A largely helical protein surface that mixes carboxylates with a few basic and amide side chains poses a problem of compensation: each polar group a binder covers gives up water and needs another partner in return. The target here, a PqqD family protein from Parasphingorhabdus sp., presents such a surface to an antibody Fv.

Target sequence: MATLRFGKLNLQRSPVSTDFDNKAYAVADGVSWTETGGDLVLFESKNGAYVGLNPTSSAIWRALIQGCSADEIVEKLVEQFNAETEILNQDVAQFLDQMVSRGLVLEIT

Starting Fv: VH: QVQLQESGPGLVKPSQTLSLTCTVSGYSIATIYRENWIRQHPGKGLEWIGYIFYNGLINYNPSLKSRVTISRDTSKNQFSLKLSSVTAADTAVYYCARREVRTSYWGQGTLVTVSS VL: DVVMTQSPLSLPVTLGQPASISCRSSQSLLLSEDYYELEWFQQRPGQSPRLLIYGGSNRASGVPDRFSGSGSGTDFTLKISRVEAEDVGVYYCYQKYTRPYTFGQGTKLEIK

Co-folded model of the target and the binder:
Amino acid sequence: MATLRFGKLNLQRSPVSTDFDNKAYAVADGVSWTETGGDLVLFESKNGAYVGLNPTSSAIWRALIQGCSADEIVEKLVEQFNAETEILNQDVAQFLDQMVSRGLVLEIT
Amino acid sequence: QVQLQESGPGLVKPSQTLSLTCTVSGYSIATIYRENWIRQHPGKGLEWIGYIFYNGLINYNPSLKSRVTISRDTSKNQFSLKLSSVTAADTAVYYCARREVRTSYWGQGTLVTVSS
Amino acid sequence: DVVMTQSPLSLPVTLGQPASISCRSSQSLLLSEDYYELEWFQQRPGQSPRLLIYGGSNRASGVPDRFSGSGSGTDFTLKISRVEAEDVGVYYCYQKYTRPYTFGQGTKLEIK
Repeated sequence: MATLRFGKLNLQRSPVSTDFDNKAYAVADGVSWTETGGDLVLFESKNGAYVGLNPTSSAIWRALIQGCSADEIVEKLVEQFNAETEILNQDVAQFLDQMVSRGLVLEIT
Repeated sequence: QVQLQESGPGLVKPSQTLSLTCTVSGYSIATIYRENWIRQHPGKGLEWIGYIFYNGLINYNPSLKSRVTISRDTSKNQFSLKLSSVTAADTAVYYCARREVRTSYWGQGTLVTVSS
Repeated sequence: DVVMTQSPLSLPVTLGQPASISCRSSQSLLLSEDYYELEWFQQRPGQSPRLLIYGGSNRASGVPDRFSGSGSGTDFTLKISRVEAEDVGVYYCYQKYTRPYTFGQGTKLEIK
């Protein structure tokens, strides 16, 4: 079971699609964020919830708010972590799936 | 050995389309990284034009977006740049480049002069 | 657009002495923790640019250890511990944090 609430992006690997087809994402209304020691903490105002992001999740979020597609986010992570693309594809897909299902991020078009 | 080589006309008249091709050997442009076009104006700095990602995703510098097209032909291991409606301000040395994790490969550059 | 400001723009250096080039970005380039989307390039006379530093402080393949990058947030420095004749050229900082990706004005390093 994966957890993103005050934890790391250390998701249990489940079958999720990693075919992003150049999809774009946007931050949902009522979500803000702040830095704590270089990591991000998200605040969702409708429910008063805090979500702490680990370094990997913080990198994904920062690239997302700069307008990067999911494929572009994966490429940035490959550069930073020098990790296998397949692993990072899965991590990005699981992060985005969880953010969308929680209503923190919206899939555009 | 990795090589990138720009080719195309060195002289283009105003209002015409500048067209360049980067021919690649030593790796496949269909693999993970991105292929860039970058230009350097005479006596000035460098300007990023855009890239094409291995999966076909393209992004352009917004300042050029209305005039620029980047494309590729993976069977020939080539990617290309077209810049329409050129003016003298488009005179520059044009580079193709590939960025990998710990290194960057650049062509030698080709000067394109826009003049009547 | 993220503005990259280099200082100095001209840097005469005595052979064998250290050199230092500053680069400021108009916004943070932090991707996560110690990784910044800030790169340094060297362009020798008549040559294409060559990647020296990526991620703010990581030396690219084949780059001598006399080159080092440091900095955080918006302030970055390229240092050459002992300048050699082959180091003559123009040095550029470059951000690829957000599009459009932008270069600094360049710093011309010369041997005096």

All structures are computed, and every statement about binding rests on a prediction for the modelled interface, with nothing measured. Binder residues are marked heavy or light and numbered sequentially along each chain, not by an antibody scheme; unmarked residues belong to the target. Initially, the heavy chain faces Asp71, Glu72 and Glu75, while the light chain spans Pro55 to Gln80. Each mutant is made from and compared with the baseline, the best design so far.

## Mutant 1: light Y35F/P100T

The light Y35F/P100T mutant has a higher predicted affinity than the starting Fv and becomes the baseline. Light Phe35 packs against Glu79 and Gln80 as the tyrosine does, and neither residue at light position 100 makes steady contact. Elsewhere, heavy Tyr54 gains a hydrogen bond to Asp71 and heavy Asn59 loses one to Glu72. The local contacts leave the gain unexplained.

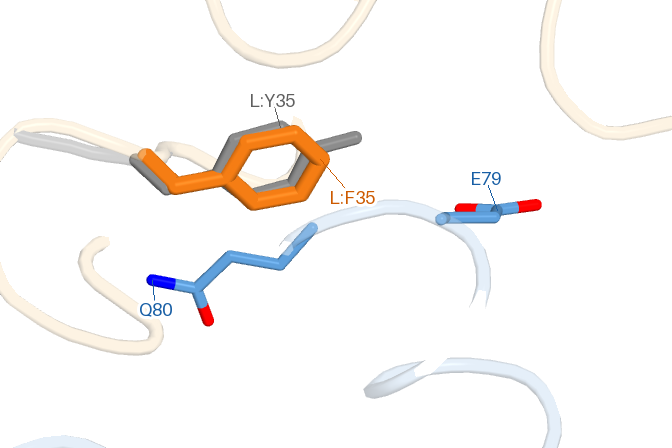
Light Y35F beside target Glu79 and Gln80, with the old side chain gray, the new one orange and target residues blue. In every panel, a dashed line is a polar contact in that particular model; the discussion ignores those that don't recur across predictions.

## Mutant 2: heavy L57R, light F35Y/R99Q

Heavy L57R with light F35Y/R99Q is predicted to bind better than the baseline, and all three mutations are carried forward. Where heavy Leu57 only packs against Glu72, arginine adds a salt bridge and a hydrogen bond to the Gly67 backbone. Light Gln99 replaces its predecessor's salt bridge to Glu72 with a hydrogen bond, and the restored light Tyr35 bonds to the Glu79 backbone. In effect, Glu72 receives a cation from the other chain, although no single mutation can be credited.

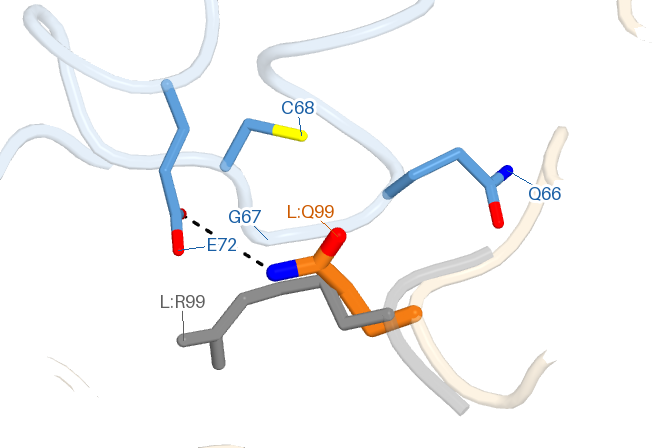
Light R99Q with target Gln66, Gly67, Cys68 and Glu72.

## Mutant 3: heavy Y54F/R57K, light E37V

As a result of heavy Y54F/R57K and light E37V, much predicted affinity is lost. Heavy Phe54 lacks the hydroxyl that bonds to Asp71, and heavy Lys57 keeps the Glu72 salt bridge but not the bond to Gly67. Light Val37 avoids a like-charge approach to Glu79 but surrenders the salt bridge to Lys76. Any of these polar losses could contribute.

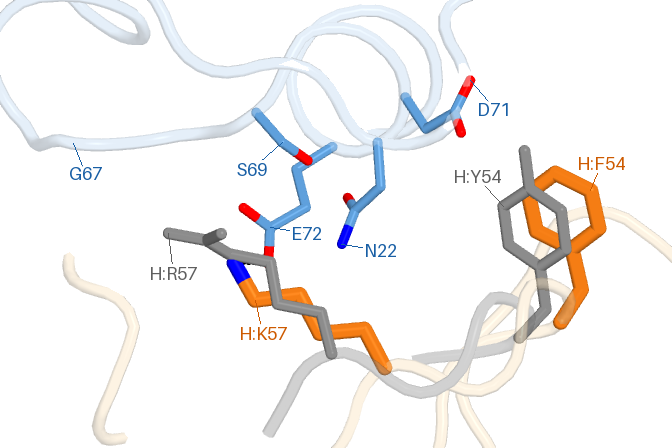
Heavy Y54F/R57K with target Gly67, Asp71 and Glu72.

## Mutant 4: heavy N55K, light L31E/E37W

In the model, heavy N55K with light L31E/E37W greatly weakens the interface. Heavy Lys55 turns a hydrogen bond to Asp71 into a salt bridge, and light Glu31 pairs with Arg62 but gives up packing on Ala59. Light Trp37 lies against Lys76, Glu79 and Gln80 without the former salt bridge. The pose shifts, suggesting that sensible charge pairs cannot make up for a disturbed fit.

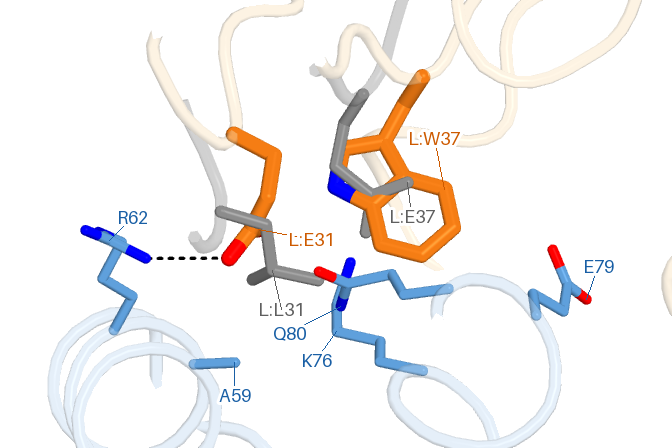
Light L31E/E37W with target Ala59, Arg62, Lys76, Glu79 and Gln80.

## Mutant 5: light Y97T

Modelling light Y97T suggests much poorer binding. The tyrosine packs against Gln66, whereas threonine offers it only a backbone hydrogen bond. Heavy Ile32 and Tyr33 also lose their packing on Glu75, so the large ring may help seat both chains.

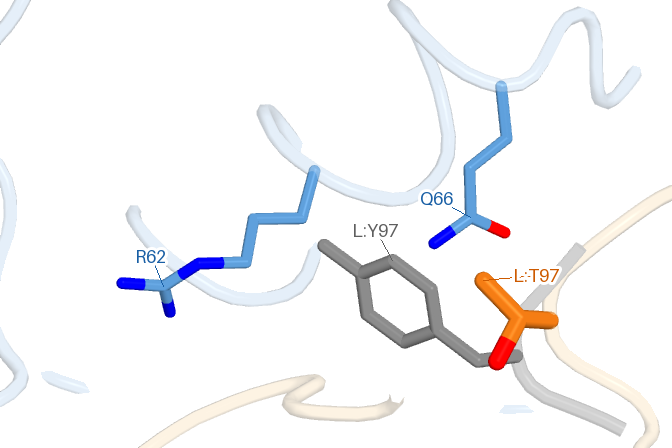
Light Y97T with target Arg62 and Gln66.

## Mutant 6: heavy R99Q

The predicted interaction with the heavy R99Q mutant suffers greatly. Heavy Arg99 only grazes Glu75 and Glu79, and glutamine has no steady contact. So little direct contact hardly explains the loss; the positive charge may matter at a distance beside these carboxylates.

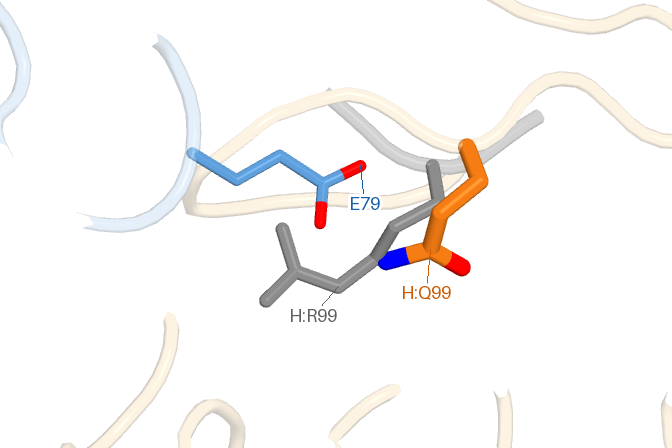
Heavy R99Q near target Glu79.

## Mutant 7: heavy Y33F/N59Y

The heavy Y33F/N59Y mutant has about the same computed affinity as the baseline and is not retained. Heavy Phe33 extends its packing from Glu75 to Val78, and heavy Tyr59 packs and hydrogen-bonds with Glu72, which asparagine scarcely reaches. However, heavy Tyr51 loses its bond to Glu72, and heavy Arg57 its Gly67 bond and Glu72 packing. The gains and losses appear to cancel.

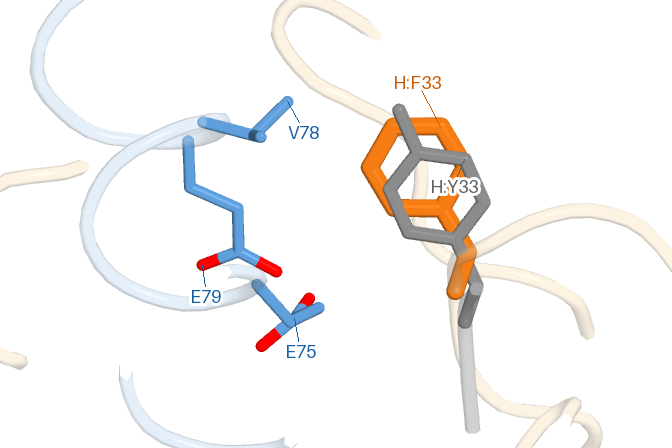
Heavy Y33F with target Glu75, Val78 and Glu79.

## Mutant 8: light L30I

Light L30I is expected to be a far poorer binder than the baseline. Both isomers pack against Gly38 and Arg62, but neighbouring light Ser32 loses its Ala59 packing and backbone bond to Gln80, and light Glu33 leaves Pro55. Branching next to the backbone may distort this stretch of CDR-L1.

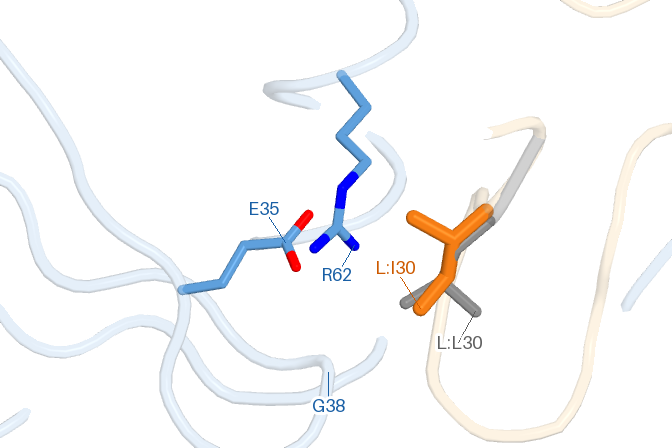
Light L30I with target Glu35, Gly38 and Arg62.

## Mutant 9: light K96H/Y97V

With light K96H/Y97V, predicted affinity falls sharply. Light His96 keeps the backbone bond to Lys76 but meets Glu79 with a hydrogen bond in place of a salt bridge. Light Val97 still packs on Gln66, using a smaller side chain. Losing the ring again accompanies a decline, although the missing charge could matter too.

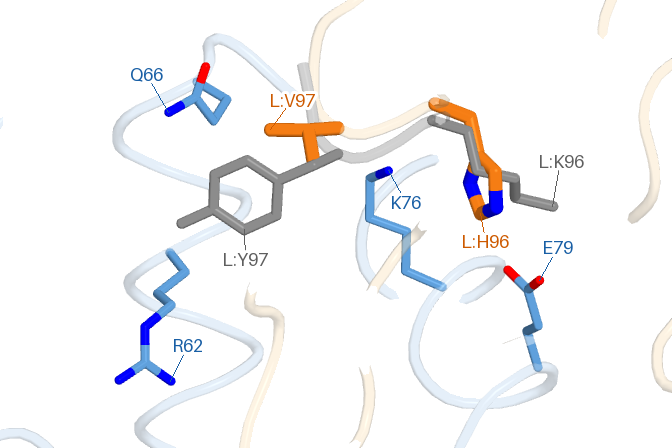
Light K96H/Y97V with target Arg62, Gln66, Lys76 and Glu79.

## Mutant 10: heavy R57Q

According to the model, heavy R57Q leaves the interface about as strong, and the baseline stands. Glutamine still packs on Glu72 and trades the Gly67 hydrogen bond for one to Ser69. The salt bridge disappears, but heavy Arg34 forms its own with Glu72, which may explain why the charge is dispensable here.

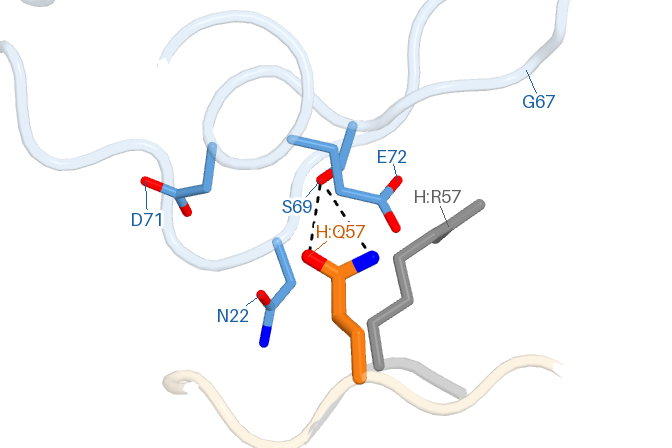
Heavy R57Q with target Gly67, Ser69 and Glu72.

## Mutant 11: heavy I29E

Calculations on heavy I29E predict much better binding, and the mutant becomes the baseline. Neither side chain steadily touches the target. Nevertheless, heavy Arg34 gains a salt bridge to Glu72 and packing on Glu75, heavy Arg99 pairs with Glu79, and light Glu37 no longer crowds that carboxylate. Heavy Tyr33 loses its Glu75 packing. The effect is presumably indirect, perhaps a resettling of CDR-H1 that places the arginines better.

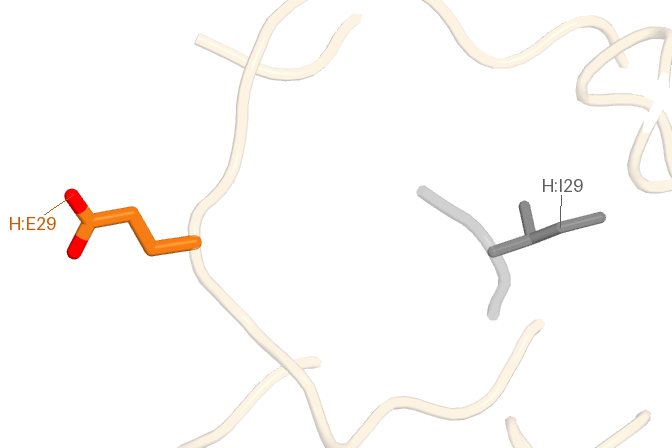
Heavy I29E, with the old binder laid onto the new pose and no target residue close enough to draw.

## Mutant 12: heavy R34N/N59T

The modelled interaction with the heavy R34N/N59T mutant suffers. Heavy Arg34 forms salt bridges to both Glu72 and Glu75, whereas the short, neutral asparagine reaches neither. Heavy Thr59 loses only a marginal contact with Glu72. Poorer charge compensation is a plausible cause, though the two mutations are not separated.

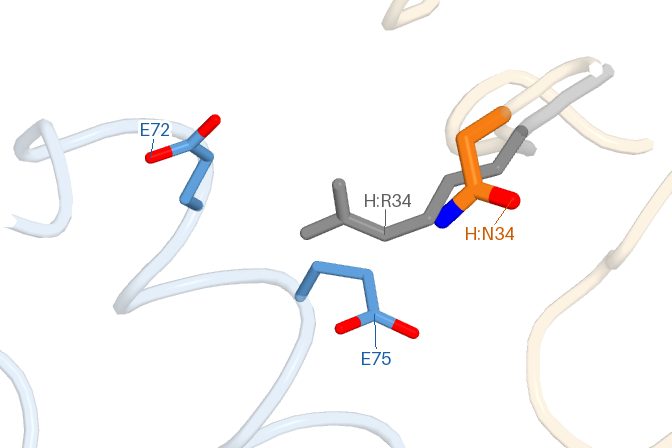
Heavy R34N with target Glu72 and Glu75.

## Mutant 13: heavy R57N, light L31W/Y54L

For heavy R57N with light L31W/Y54L, predicted affinity is far below the baseline's. Heavy Asn57 abandons Gly67 and Glu72 and just brushes Ser69. Light Trp31 adds contacts with Ala63, Leu77 and Gln80 but loses the backbone bond to Arg62, while framework residue light Leu54 packs on Glu79. Light Leu30 and Ser32 also lose contacts, so the added bulk may displace the loop.

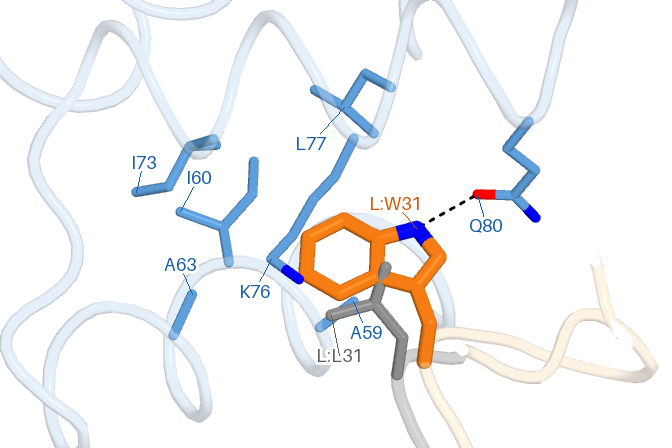
Light L31W with target Ala59, Ala63, Lys76, Leu77 and Gln80.

## Mutant 14: heavy Y51S/R57H, light L31R

Heavy Y51S/R57H with light L31R is predicted to be a much weaker binder. The complex cannot be modelled reliably, so the new contacts are unknown. The mutations replace two partners of Glu72, heavy Tyr51 and Arg57, and put a cation where light Leu31 sits by Ala59, Arg62 and Lys76. Lost bonds and charge repulsion are both possible causes.

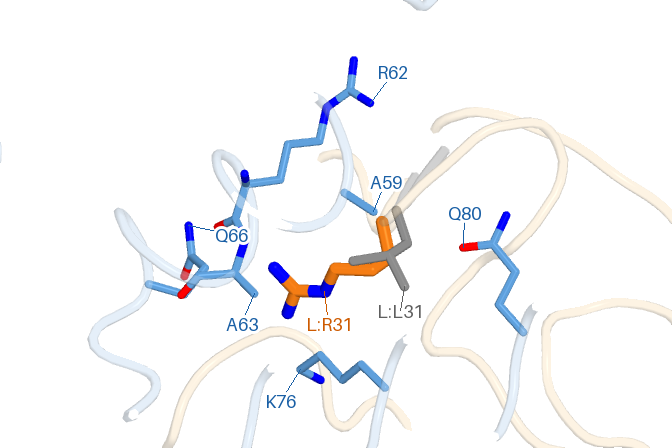
Light L31R laid onto the earlier design's pose, with target Ala59, Arg62 and Lys76.

## Mutant 15: heavy F53I

As a result of heavy F53I, predicted affinity declines. The phenyl ring lies across Asp71, Glu72 and Glu75, whereas isoleucine scarcely reaches Glu72. Heavy Arg34 also loses its salt bridge to Glu72, suggesting that the flat ring both covers the acidic patch and supports its neighbour.

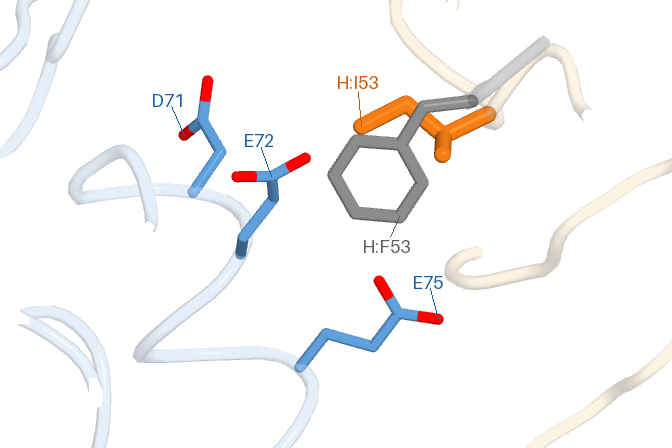
Heavy F53I with target Asp71, Glu72 and Glu75.

## Mutant 16: heavy Y54I, light S32K/Y35H

The model indicates that heavy Y54I with light S32K/Y35H severely weakens the interface. Heavy Ile54 loses the bond to Asp71. Light Lys32 packs on Pro55 and Gln80 but lacks the serine's hydrogen bonds to both. Light His35 keeps its packing and adds a bond to Glu79, apparently too little to compensate.

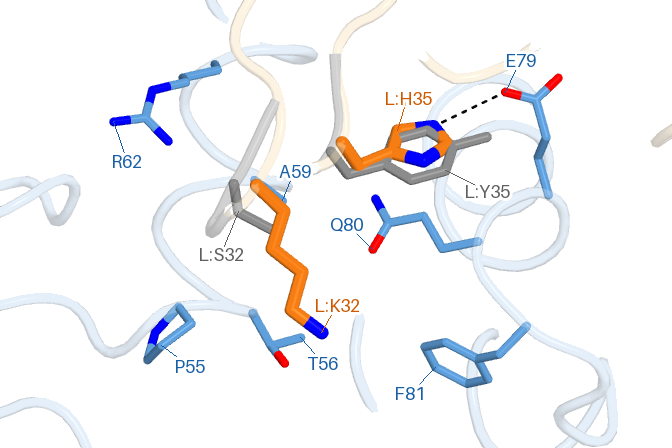
Light S32K/Y35H with target Pro55, Ala59, Glu79 and Gln80.

## Mutant 17: heavy N59T/R102G

Modelling heavy N59T/R102G suggests essentially unchanged binding, and neither mutation is kept. Heavy Thr59 again gives up a faint contact with Glu72. Heavy Arg102 packs on Glu79 and bonds to its backbone without forming a salt bridge; glycine still bonds to Glu79 through its own backbone. Neither original side chain appears essential.

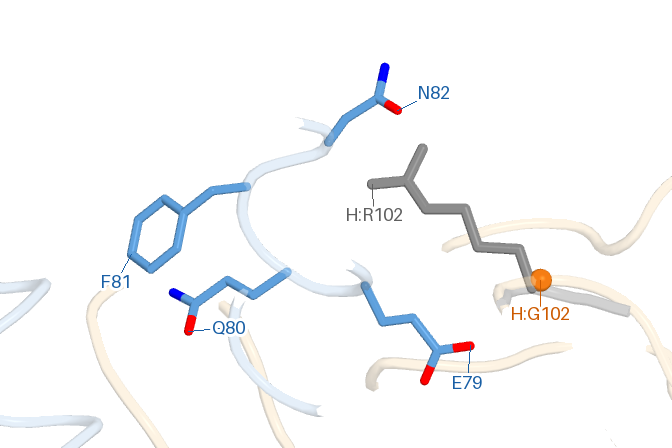
Heavy R102G with target Glu79, Gln80 and Phe81.

## Mutant 18: light S32I

The computed interaction with the light S32I mutant suffers badly. Isoleucine packs against Pro55, Thr56, Gln80 and Phe81, but the serine's hydrogen bonds to Gln80 and the Pro55 backbone vanish. Broader nonpolar contact seems a poor exchange for a small hydroxyl that links two helices.

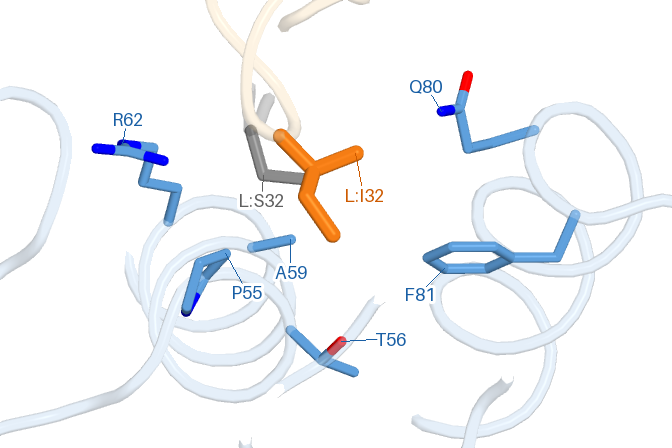
Light S32I with target Pro55, Thr56, Gln80 and Phe81.

## What the target asks of a binder

The best design is mutant 11, which carries heavy I29E/L57R and light R99Q/P100T. Its interface is modelled with confidence, and its predicted binding is far better than that of the starting Fv.

Final Fv: VH: QVQLQESGPGLVKPSQTLSLTCTVSGYSEATIYRENWIRQHPGKGLEWIGYIFYNGRINYNPSLKSRVTISRDTSKNQFSLKLSSVTAADTAVYYCARREVRTSYWGQGTLVTVSS VL: DVVMTQSPLSLPVTLGQPASISCRSSQSLLLSEDYYELEWFQQRPGQSPRLLIYGGSNRASGVPDRFSGSGSGTDFTLKISRVEAEDVGVYYCYQKYTQTYTFGQGTKLEIK

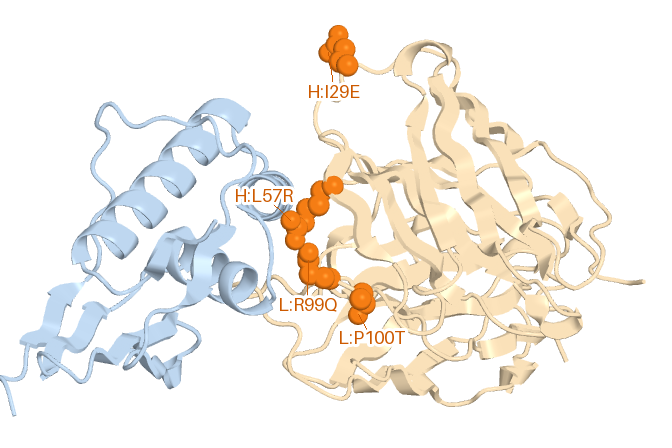
The whole final complex, with the target pale blue, the binder pale orange and side chains differing from the start as orange spheres.

Along the acidic helix, the predictions favor well-placed cations: heavy Arg34 at Glu72 and Glu75, and heavy Arg99 and light Lys96 at Glu79. Heavy Tyr51, Tyr54 and Asn55 supply hydrogen bonds to Glu72 and Asp71, and light Glu37 answers Lys76. Of these, only heavy Arg99 is tested alone. Heavy position 57 accepts a long polar side chain, arginine or glutamine, while heavy positions 59 and 102 appear tolerant. Glutamate is favored over isoleucine at heavy position 29, outside the contact surface.

The predictions also favor specific shapes: aromatic rings at heavy position 53 over the carboxylates and light position 97 against Gln66, leucine at light position 30 against Arg62, and serine at light position 32 between Pro55 and Gln80. They argue against beta-branched replacements at those four positions, against neutralizing heavy Arg99, and against trading hydrogen bonds for bulk in CDR-L1, where every tested combination that replaces light Leu31 also fares far worse.